# Nanobody design against a Gualtarvirus DUF2693 domain-containing protein

The target was the DUF2693 domain-containing protein from Gualtarvirus, or possibly one domain of it.

Target sequence: MELTDTQYIHIRELLRATLKSDTCKVVFIKADGTERIIRCTLDFDIIPEEHYPQTNQEQIIESNDKLKRTAIRVFDVDSLGWRSFKPETVVSINGIKTKDLGIF

Starting nanobody (VHH), numbered sequentially along the chain: QVQLVESGGGLVQAGGSLRLSCAASGAISSLRYMTWFRQAPGKEREFVAAVRLSNGSTTYLPSVKGRFTISRDNAKNTVYLQMSSLKPEDTAVYYCGGTTRRSFLRPEAYDYWGQGTQVTVSS

Modelled complex:
Amino acid sequence: MELTDTQYIHIRELLRATLKSDTCKVVFIKADGTERIIRCTLDFDIIPEEHYPQTNQEQIIESNDKLKRTAIRVFDVDSLGWRSFKPETVVSINGIKTKDLGIF
Amino acid sequence: QVQLVESGGGLVQAGGSLRLSCAASGAISSLRYMTWFRQAPGKEREFVAAVRLSNGSTTYLPSVKGRFTISRDNAKNTVYLQMSSLKPEDTAVYYCGGTTRRSFLRPEAYDYWGQGTQVTVSS
Repeated sequence: MELTDTQYIHIRELLRATLKSDTCKVVFIKADGTERIIRCTLDFDIIPEEHYPQTNQEQIIESNDKLKRTAIRVFDVDSLGWRSFKPETVVSINGIKTKDLGIF
Repeated sequence: QVQLVESGGGLVQAGGSLRLSCAASGAISSLRYMTWFRQAPGKEREFVAAVRLSNGSTTYLPSVKGRFTISRDNAKNTVYLQMSSLKPEDTAVYYCGGTTRRSFLRPEAYDYWGQGTQVTVSS
């Protein structure tokens, strides 16, 4: 039993907003059940221009189906490359557990 | 109002080691990152390693990770770059930079620079 659609939307929005403000430490659970820790960001003042994604395709996907539970693409500062994770698999961001982000 | 002074560069054979130092003075309490960049002839200034001064977290260019270690001595306001397993492609002028901004990967975000120290790795 996982997140309701409302909880999912709120967590996704909060994660994205936090990632746009700085480099963050995100802990999430991979498909094999193991934890992964990444230091990542969506702050384009941090991301080098050579790594900027094509934005139009991402905007089209988000506008079409907000209830489709898709991964968040983030820039991993340790590998200087893009990674992705699903919001519902996130355990914590910056040491704050997602269960503590006001999902009550 | 921040002064940065690098030292420790030199000529070394491939596989060798060097330790660079960057001493900071002046209004250093405002700095968010102290960072090493390098510039080889005909190339743009390249990020090498950064330390976030608030919590000590470090970030490395992938090609130097495992060979280079950035560290700091808070009592001396000095940042070090320990370089080992040096390769000819590490040959460059190494610059210490300081910034108050979150944009630690971008050279244009740095307000303070040292004059640089030459590292030359012979094969």

All structures and binding outcomes described here were computed predictions, not measurements.

## 1. T59R and R106G

The first trial combined T59R in CDR2 with R106G in CDR3, and the variant ranked far worse than the starting design. Before the change, binder T59 hydrogen-bonded to target R39 and rested against target V77. Binder R106 hydrogen-bonded to target Y52 and to the target backbone at F44, D45 and I47.

The variant could not be placed on the target with confidence. Glycine had no side chain to make the bonds of R106, and an arginine at 59 would have put a positive charge beside target R39. Either change could have been responsible, and neither was kept.

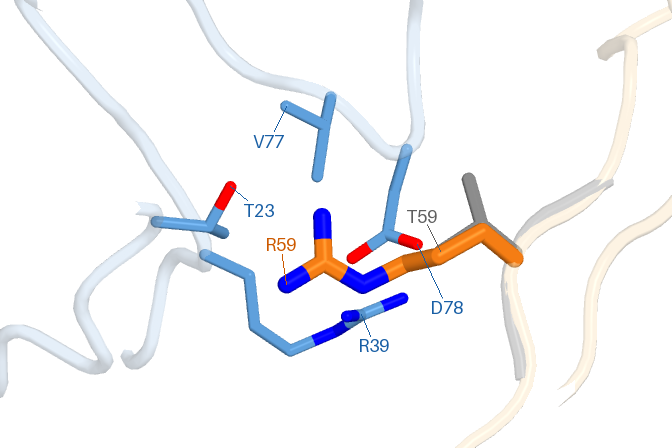
T59R overlaid on the parent's pose near target T23, R39, V77 and D78, with the old side chain in gray, the new one in orange and target residues in blue. Dashes in these pictures mark polar contacts in a single prediction; a bond that most other predictions lack is treated as absent in the text.

## 2. R102L and L105V

Two CDR3 substitutions, R102L and L105V, were together predicted to be severely damaging. In the parent sequence, binder R102 formed a salt bridge with target D43, hydrogen-bonded to the backbone of target S21, and lay against target S21, D22 and I46. Binder L105 made nonpolar contact with target P48 and L80.

No reliable complex emerged. Leucine at 102 could supply neither the charge nor the side-chain hydrogen bond, while valine at 105 may have been too short to reach its partners. The trial did not separate these effects, and both substitutions were dropped.

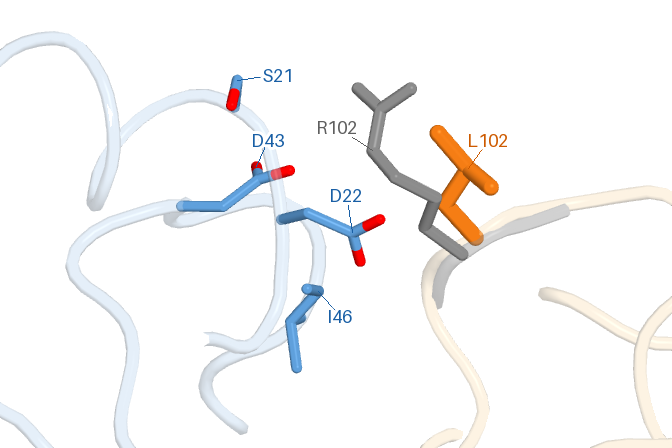
R102L superimposed on the parent's pose, with target S21, D22, D43 and I46.

## 3. F104I

With F104I alone in CDR3, predicted binding was greatly reduced, so the parent sequence stayed as it was. The ring of binder F104 had sat against target I46 and V77, and without it the binding mode became uncertain. Since isoleucine is also hydrophobic, nonpolar character alone was apparently not enough. A smaller, branched side chain probably could not cover this patch as the flat ring did.

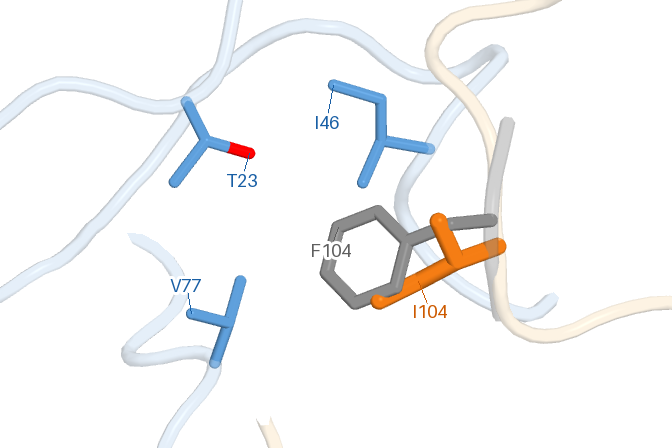
F104I laid over the parent's pose beside target T23, I46 and V77.

## 4. S57G and T59I

The CDR2 pair S57G and T59I had a strongly negative predicted effect and was not carried forward. Binder S57 had only grazed target R39, whereas binder T59 had hydrogen-bonded to it and touched target V77.

The variant had no dependable position on the target. Isoleucine kept the branching of threonine but lacked its hydroxyl, which may have cost the bond to R39. Glycine could also have loosened the loop, so the loss could not be assigned to either substitution.

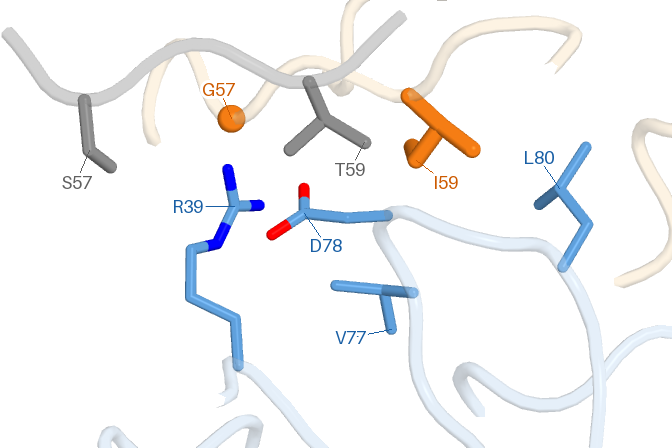
T59I and S57G, shown with target R39, V77, D78 and L80.

## 5. F104W

The variant carrying F104W was predicted to bind far worse than the parent sequence, and phenylalanine was retained. The contact of binder F104 with target I46 and V77 gave way to a complex too uncertain to interpret. Tryptophan preserved aromatic character but added bulk and a polar NH group. Taken with F104I, this suggested that the site was sensitive to the size and shape of the side chain.

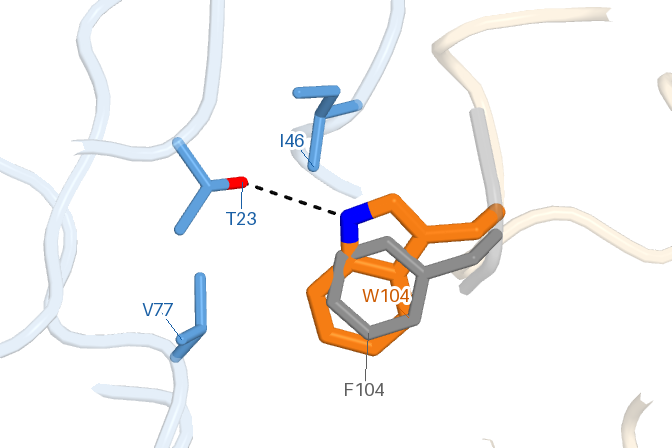
F104W next to target T23, I46 and V77.

## 6. R106V

R106V, tested alone in CDR3, ranked far worse and was discarded. Binder R106 had reached target Y52 and the backbone of target F44, D45 and I47, but the valine variant had no well-defined binding mode. Arginine can donate several hydrogen bonds from the end of a long side chain, which suits a loop with exposed carbonyls. Valine offered neither that reach nor those donors, a likely reason for the loss.

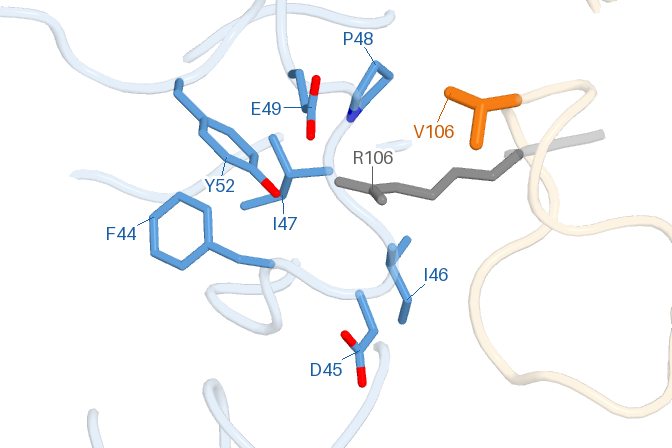
R106V beside the target stretch from F44 to E49, together with target Y52.

## 7. R106L

R106L placed a leucine at the same position and was predicted to be highly damaging. Once more the nanobody could not be positioned reliably, and the parent sequence was kept. Although longer than valine, leucine was equally unable to replace the hydrogen bonds to the target backbone and Y52. The two trials implied that nonpolar bulk could not stand in for the polar tip of arginine.

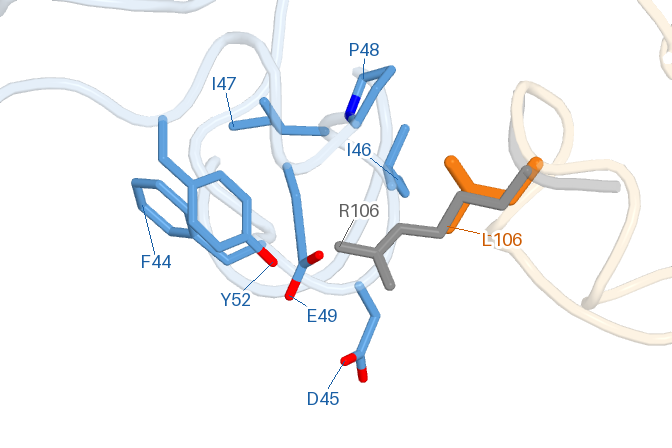
R106L with target residues F44 through E49 and Y52.

## 8. R102K and E108D

Two charge-preserving CDR3 substitutions, R102K and E108D, were made together, and predicted binding improved. Binder K102 kept the salt bridge to target D43, the hydrogen bond to the backbone of target S21 and the contact with target I46, but no longer packed against S21 and D22. Binder residue 108 had no stable target contact before or after.

Elsewhere, binder S57 gained a hydrogen bond to target R39, and binder L105 reached target V77. Binder R52 lost its salt bridge to target D22, and binder R106 lost its bond to the backbone of target D45. These mixed changes did not show which substitution helped. Both entered the parent sequence.

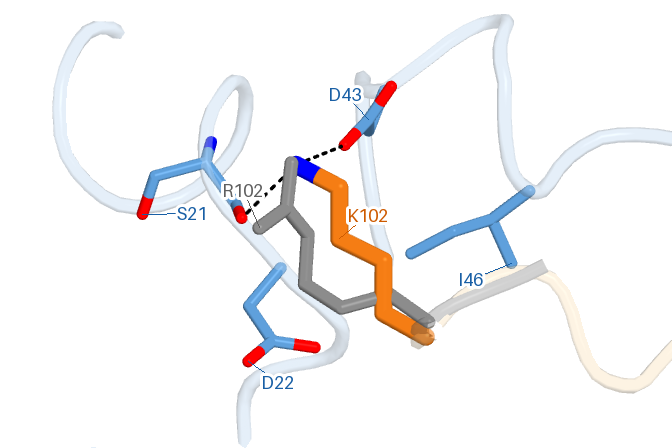
R102K among target S21, D22, D43 and I46.

## 9. T99N

The predicted effect of T99N in CDR3 was positive, and it was carried forward. Neither threonine nor asparagine at this position made lasting contact with the target. Further along the loop, however, binder S103 gained packing against target I46, as did binder R106 against target P48. The benefit may therefore have been indirect, perhaps arising from a small change in the shape of CDR3.

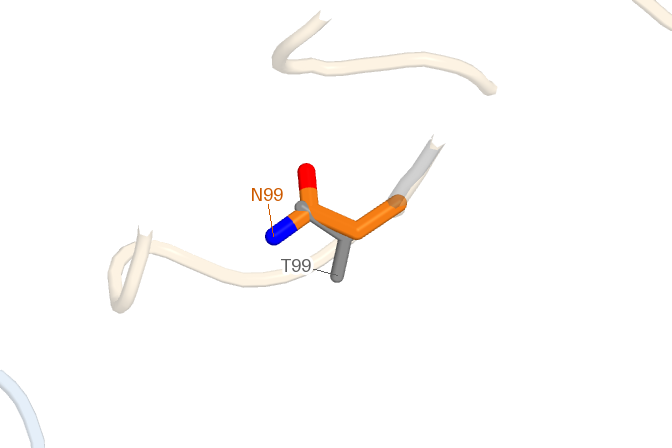
T99N in the binder, with no target residue close enough to be drawn.

## 10. S103F

Introducing S103F into CDR3 sharply reduced predicted binding, and serine stayed in the parent sequence. Binder S103 had hydrogen-bonded to the backbone of target D45 and fitted against target D45 and I46. With phenylalanine, no trustworthy arrangement of the two proteins was found. A large ring probably could not fit so near the target backbone, and it also lacked the hydroxyl of serine.

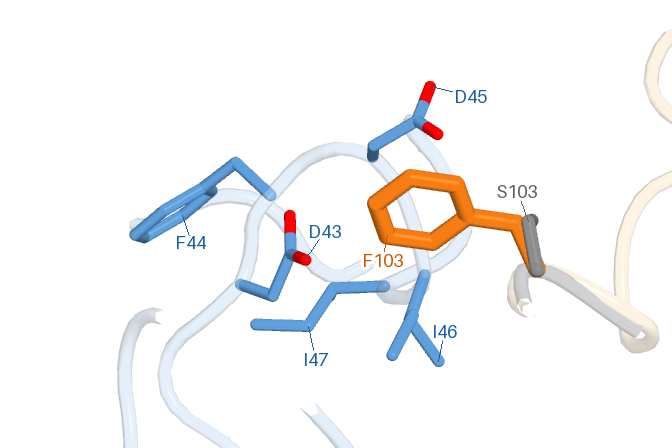
S103F overlaid on the parent's pose alongside target D43, F44, D45, I46 and I47.

## 11. R32K and K102R

R32K in CDR1 was paired with the reversion K102R in CDR3. The variant ranked worse, and neither substitution was kept. Binder R32 had formed a salt bridge with target D22, whereas K32 made no consistent contact. Binder R102 retained the interactions of the lysine and added packing against target S21. Binder R52 also regained its salt bridge to target D22, and binder R106 touched target E49.

The added contacts thus did not yield a better design. The shorter lysine at 32 may have been unable to reach D22, although the reversion could also have contributed.

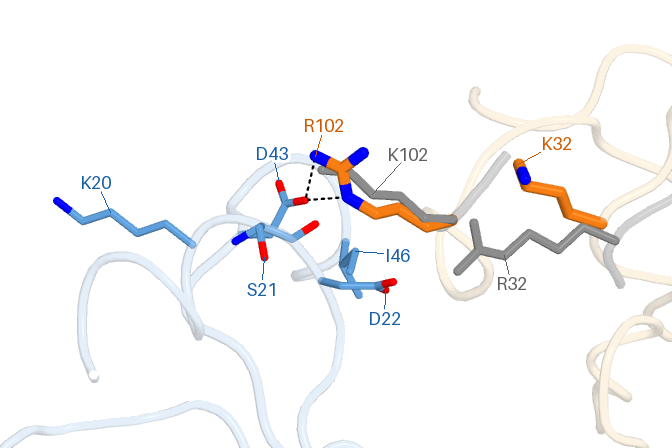
K102R and R32K, shown with target K20, S21, D22, D43 and I46.

## 12. S57I and T100E

The combination of S57I in CDR2 and T100E in CDR3 was predicted to be advantageous, and both joined the parent sequence. Binder S57 had hydrogen-bonded to target R39, while I57 only brushed it. Binder residue 100 had no persistent target contact as either threonine or glutamate.

The contacts did not explain the gain, and neither substitution was tested alone. The result did suggest that the hydrogen bond from position 57 was dispensable.

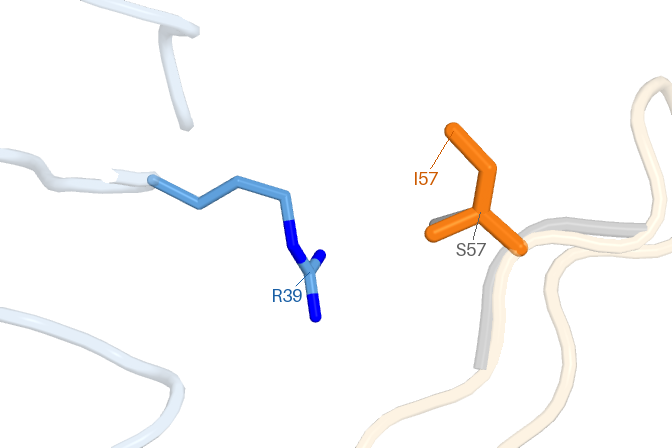
S57I beside target R39.

## 13. D108S

D108S in CDR3 was predicted to be tolerated, with binding essentially unchanged, so the parent sequence kept D108. Neither side chain engaged the target steadily, and the only contact lost was between binder R106 and target I47. A negative charge at binder position 108 therefore seemed unnecessary in this background.

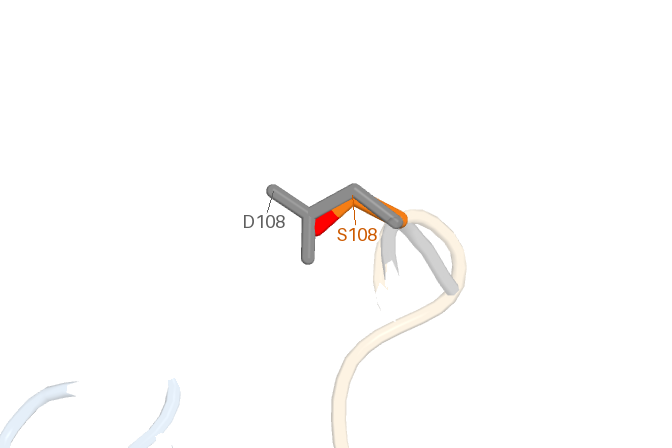
D108S in the binder, with no target residue near enough to appear.

## 14. I57G and K102N

With I57G in CDR2 and K102N in CDR3, the nanobody was predicted to bind worse, and both were set aside. Binder N102 still hydrogen-bonded to the backbone of target S21 and touched target D22, but it lost the salt bridge to target D43 and the packing against S21. Binder G57 gave up the marginal contact with target R39. Meanwhile, target D22 switched its salt bridge from binder R32 to binder R52.

Removing the positive charge beside target D43 was a plausible cause, though added flexibility from glycine could not be excluded.

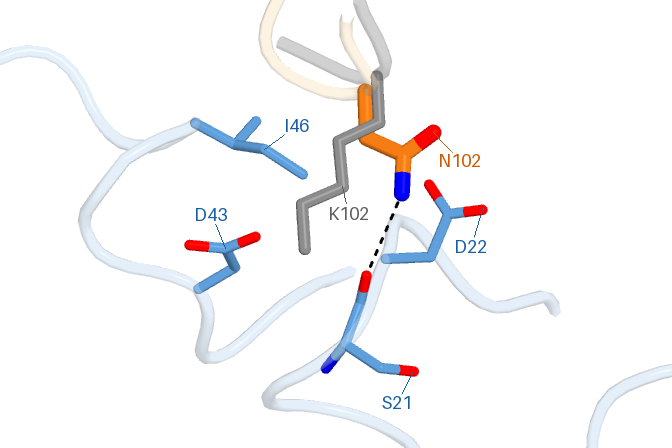
K102N with target S21, D22, D43 and I46.

## 15. T58E and R106A

T58E in CDR2 together with R106A in CDR3 ranked far worse, leaving the parent sequence unchanged. Binder E58 preserved the hydrogen bond that T58 had made to target R39, as might be expected of a backbone interaction. Binder A106, in contrast, held no stable contact. Gone were the hydrogen bonds to target Y52 and the backbone of target F44 and I47, the packing against I47 and P48, and a salt bridge with E49. Binder K102 also shifted its packing from target D22 to I46, and binder S103 lost contact with I46.

The earlier single substitutions at 106 made R106A the likelier cause, although T58E was never tested separately.

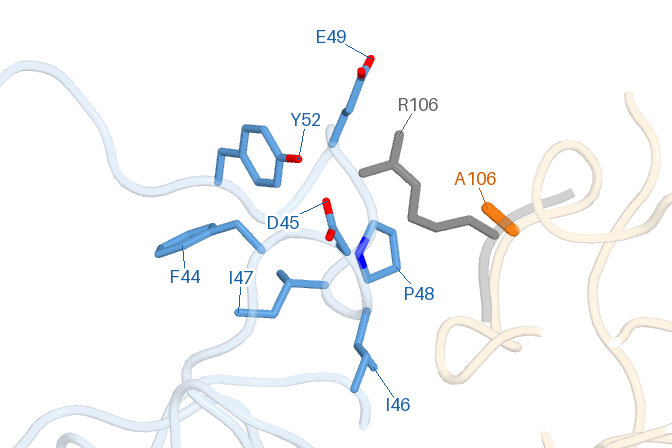
R106A near target F44 through E49 and Y52.

## 16. R32G and F104R

For R32G in CDR1 combined with F104R in CDR3, the predicted effect was strongly negative, and neither was adopted. In the parent sequence, binder R32 paired with target D22 and binder F104 covered target I46 and V77. The variant's placement was too uncertain to assign contacts. Glycine could not form the salt bridge, and arginine would have brought a charge onto a nonpolar patch, so both may have contributed.

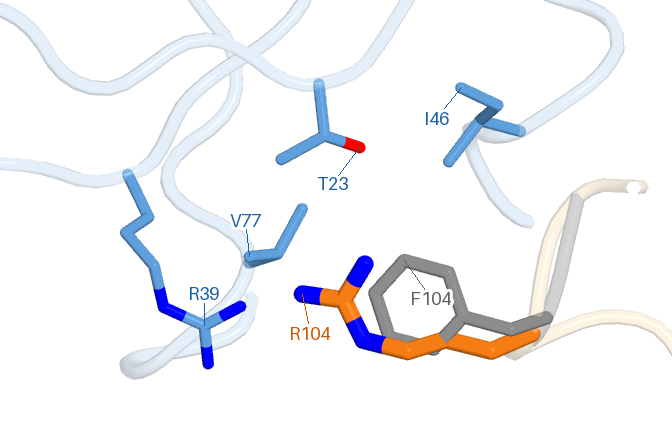
F104R superimposed on the parent's pose, with target T23, R39, I46 and V77.

## The final design and what the predictions favored

The best design came from trial 12 and carried S57I, T99N, T100E, R102K and E108D. It ranked far better than the starting nanobody, and its interface was predicted with confidence.

Final sequence: QVQLVESGGGLVQAGGSLRLSCAASGAISSLRYMTWFRQAPGKEREFVAAVRLSNGITTYLPSVKGRFTISRDNAKNTVYLQMSSLKPEDTAVYYCGGNERKSFLRPDAYDYWGQGTQVTVSS

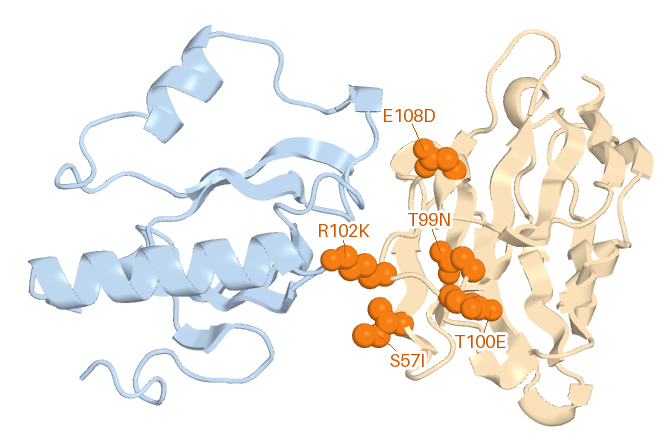
The whole final complex, with the target in pale blue, the binder in pale orange and the side chains that differ from the start as orange spheres.

The predictions favored an interface carried by binder residues 102 to 106. Position 102 was best served by a positive charge facing target D43, with lysine present in the best designs. Position 103 suited a small polar serine beside the backbone of target D45. Phenylalanine at 104 fitted target I46 and V77, and leucine at 105 covered target P48, V77 and L80. Arginine at 106 tied together the target's loop backbone, E49 and Y52.

Around this core, binder R32 paired with target D22, binder T58 and T59 hydrogen-bonded to target R39, and the binder's framework residue P62 rested on target S79 and L80. The evidence for these residues, and for L105, was less direct, because none was changed alone and P62 was never varied.

The predictions disfavored a smaller or larger hydrophobic residue at 104, a bulky ring at 103 and nonpolar replacements at 106. Paired substitutions that removed the charge at 102 or replaced R32 or T59 also ranked worse. What they favored was keeping the chemistry of the core while varying positions with little or no target contact, such as 57, 99, 100 and 108.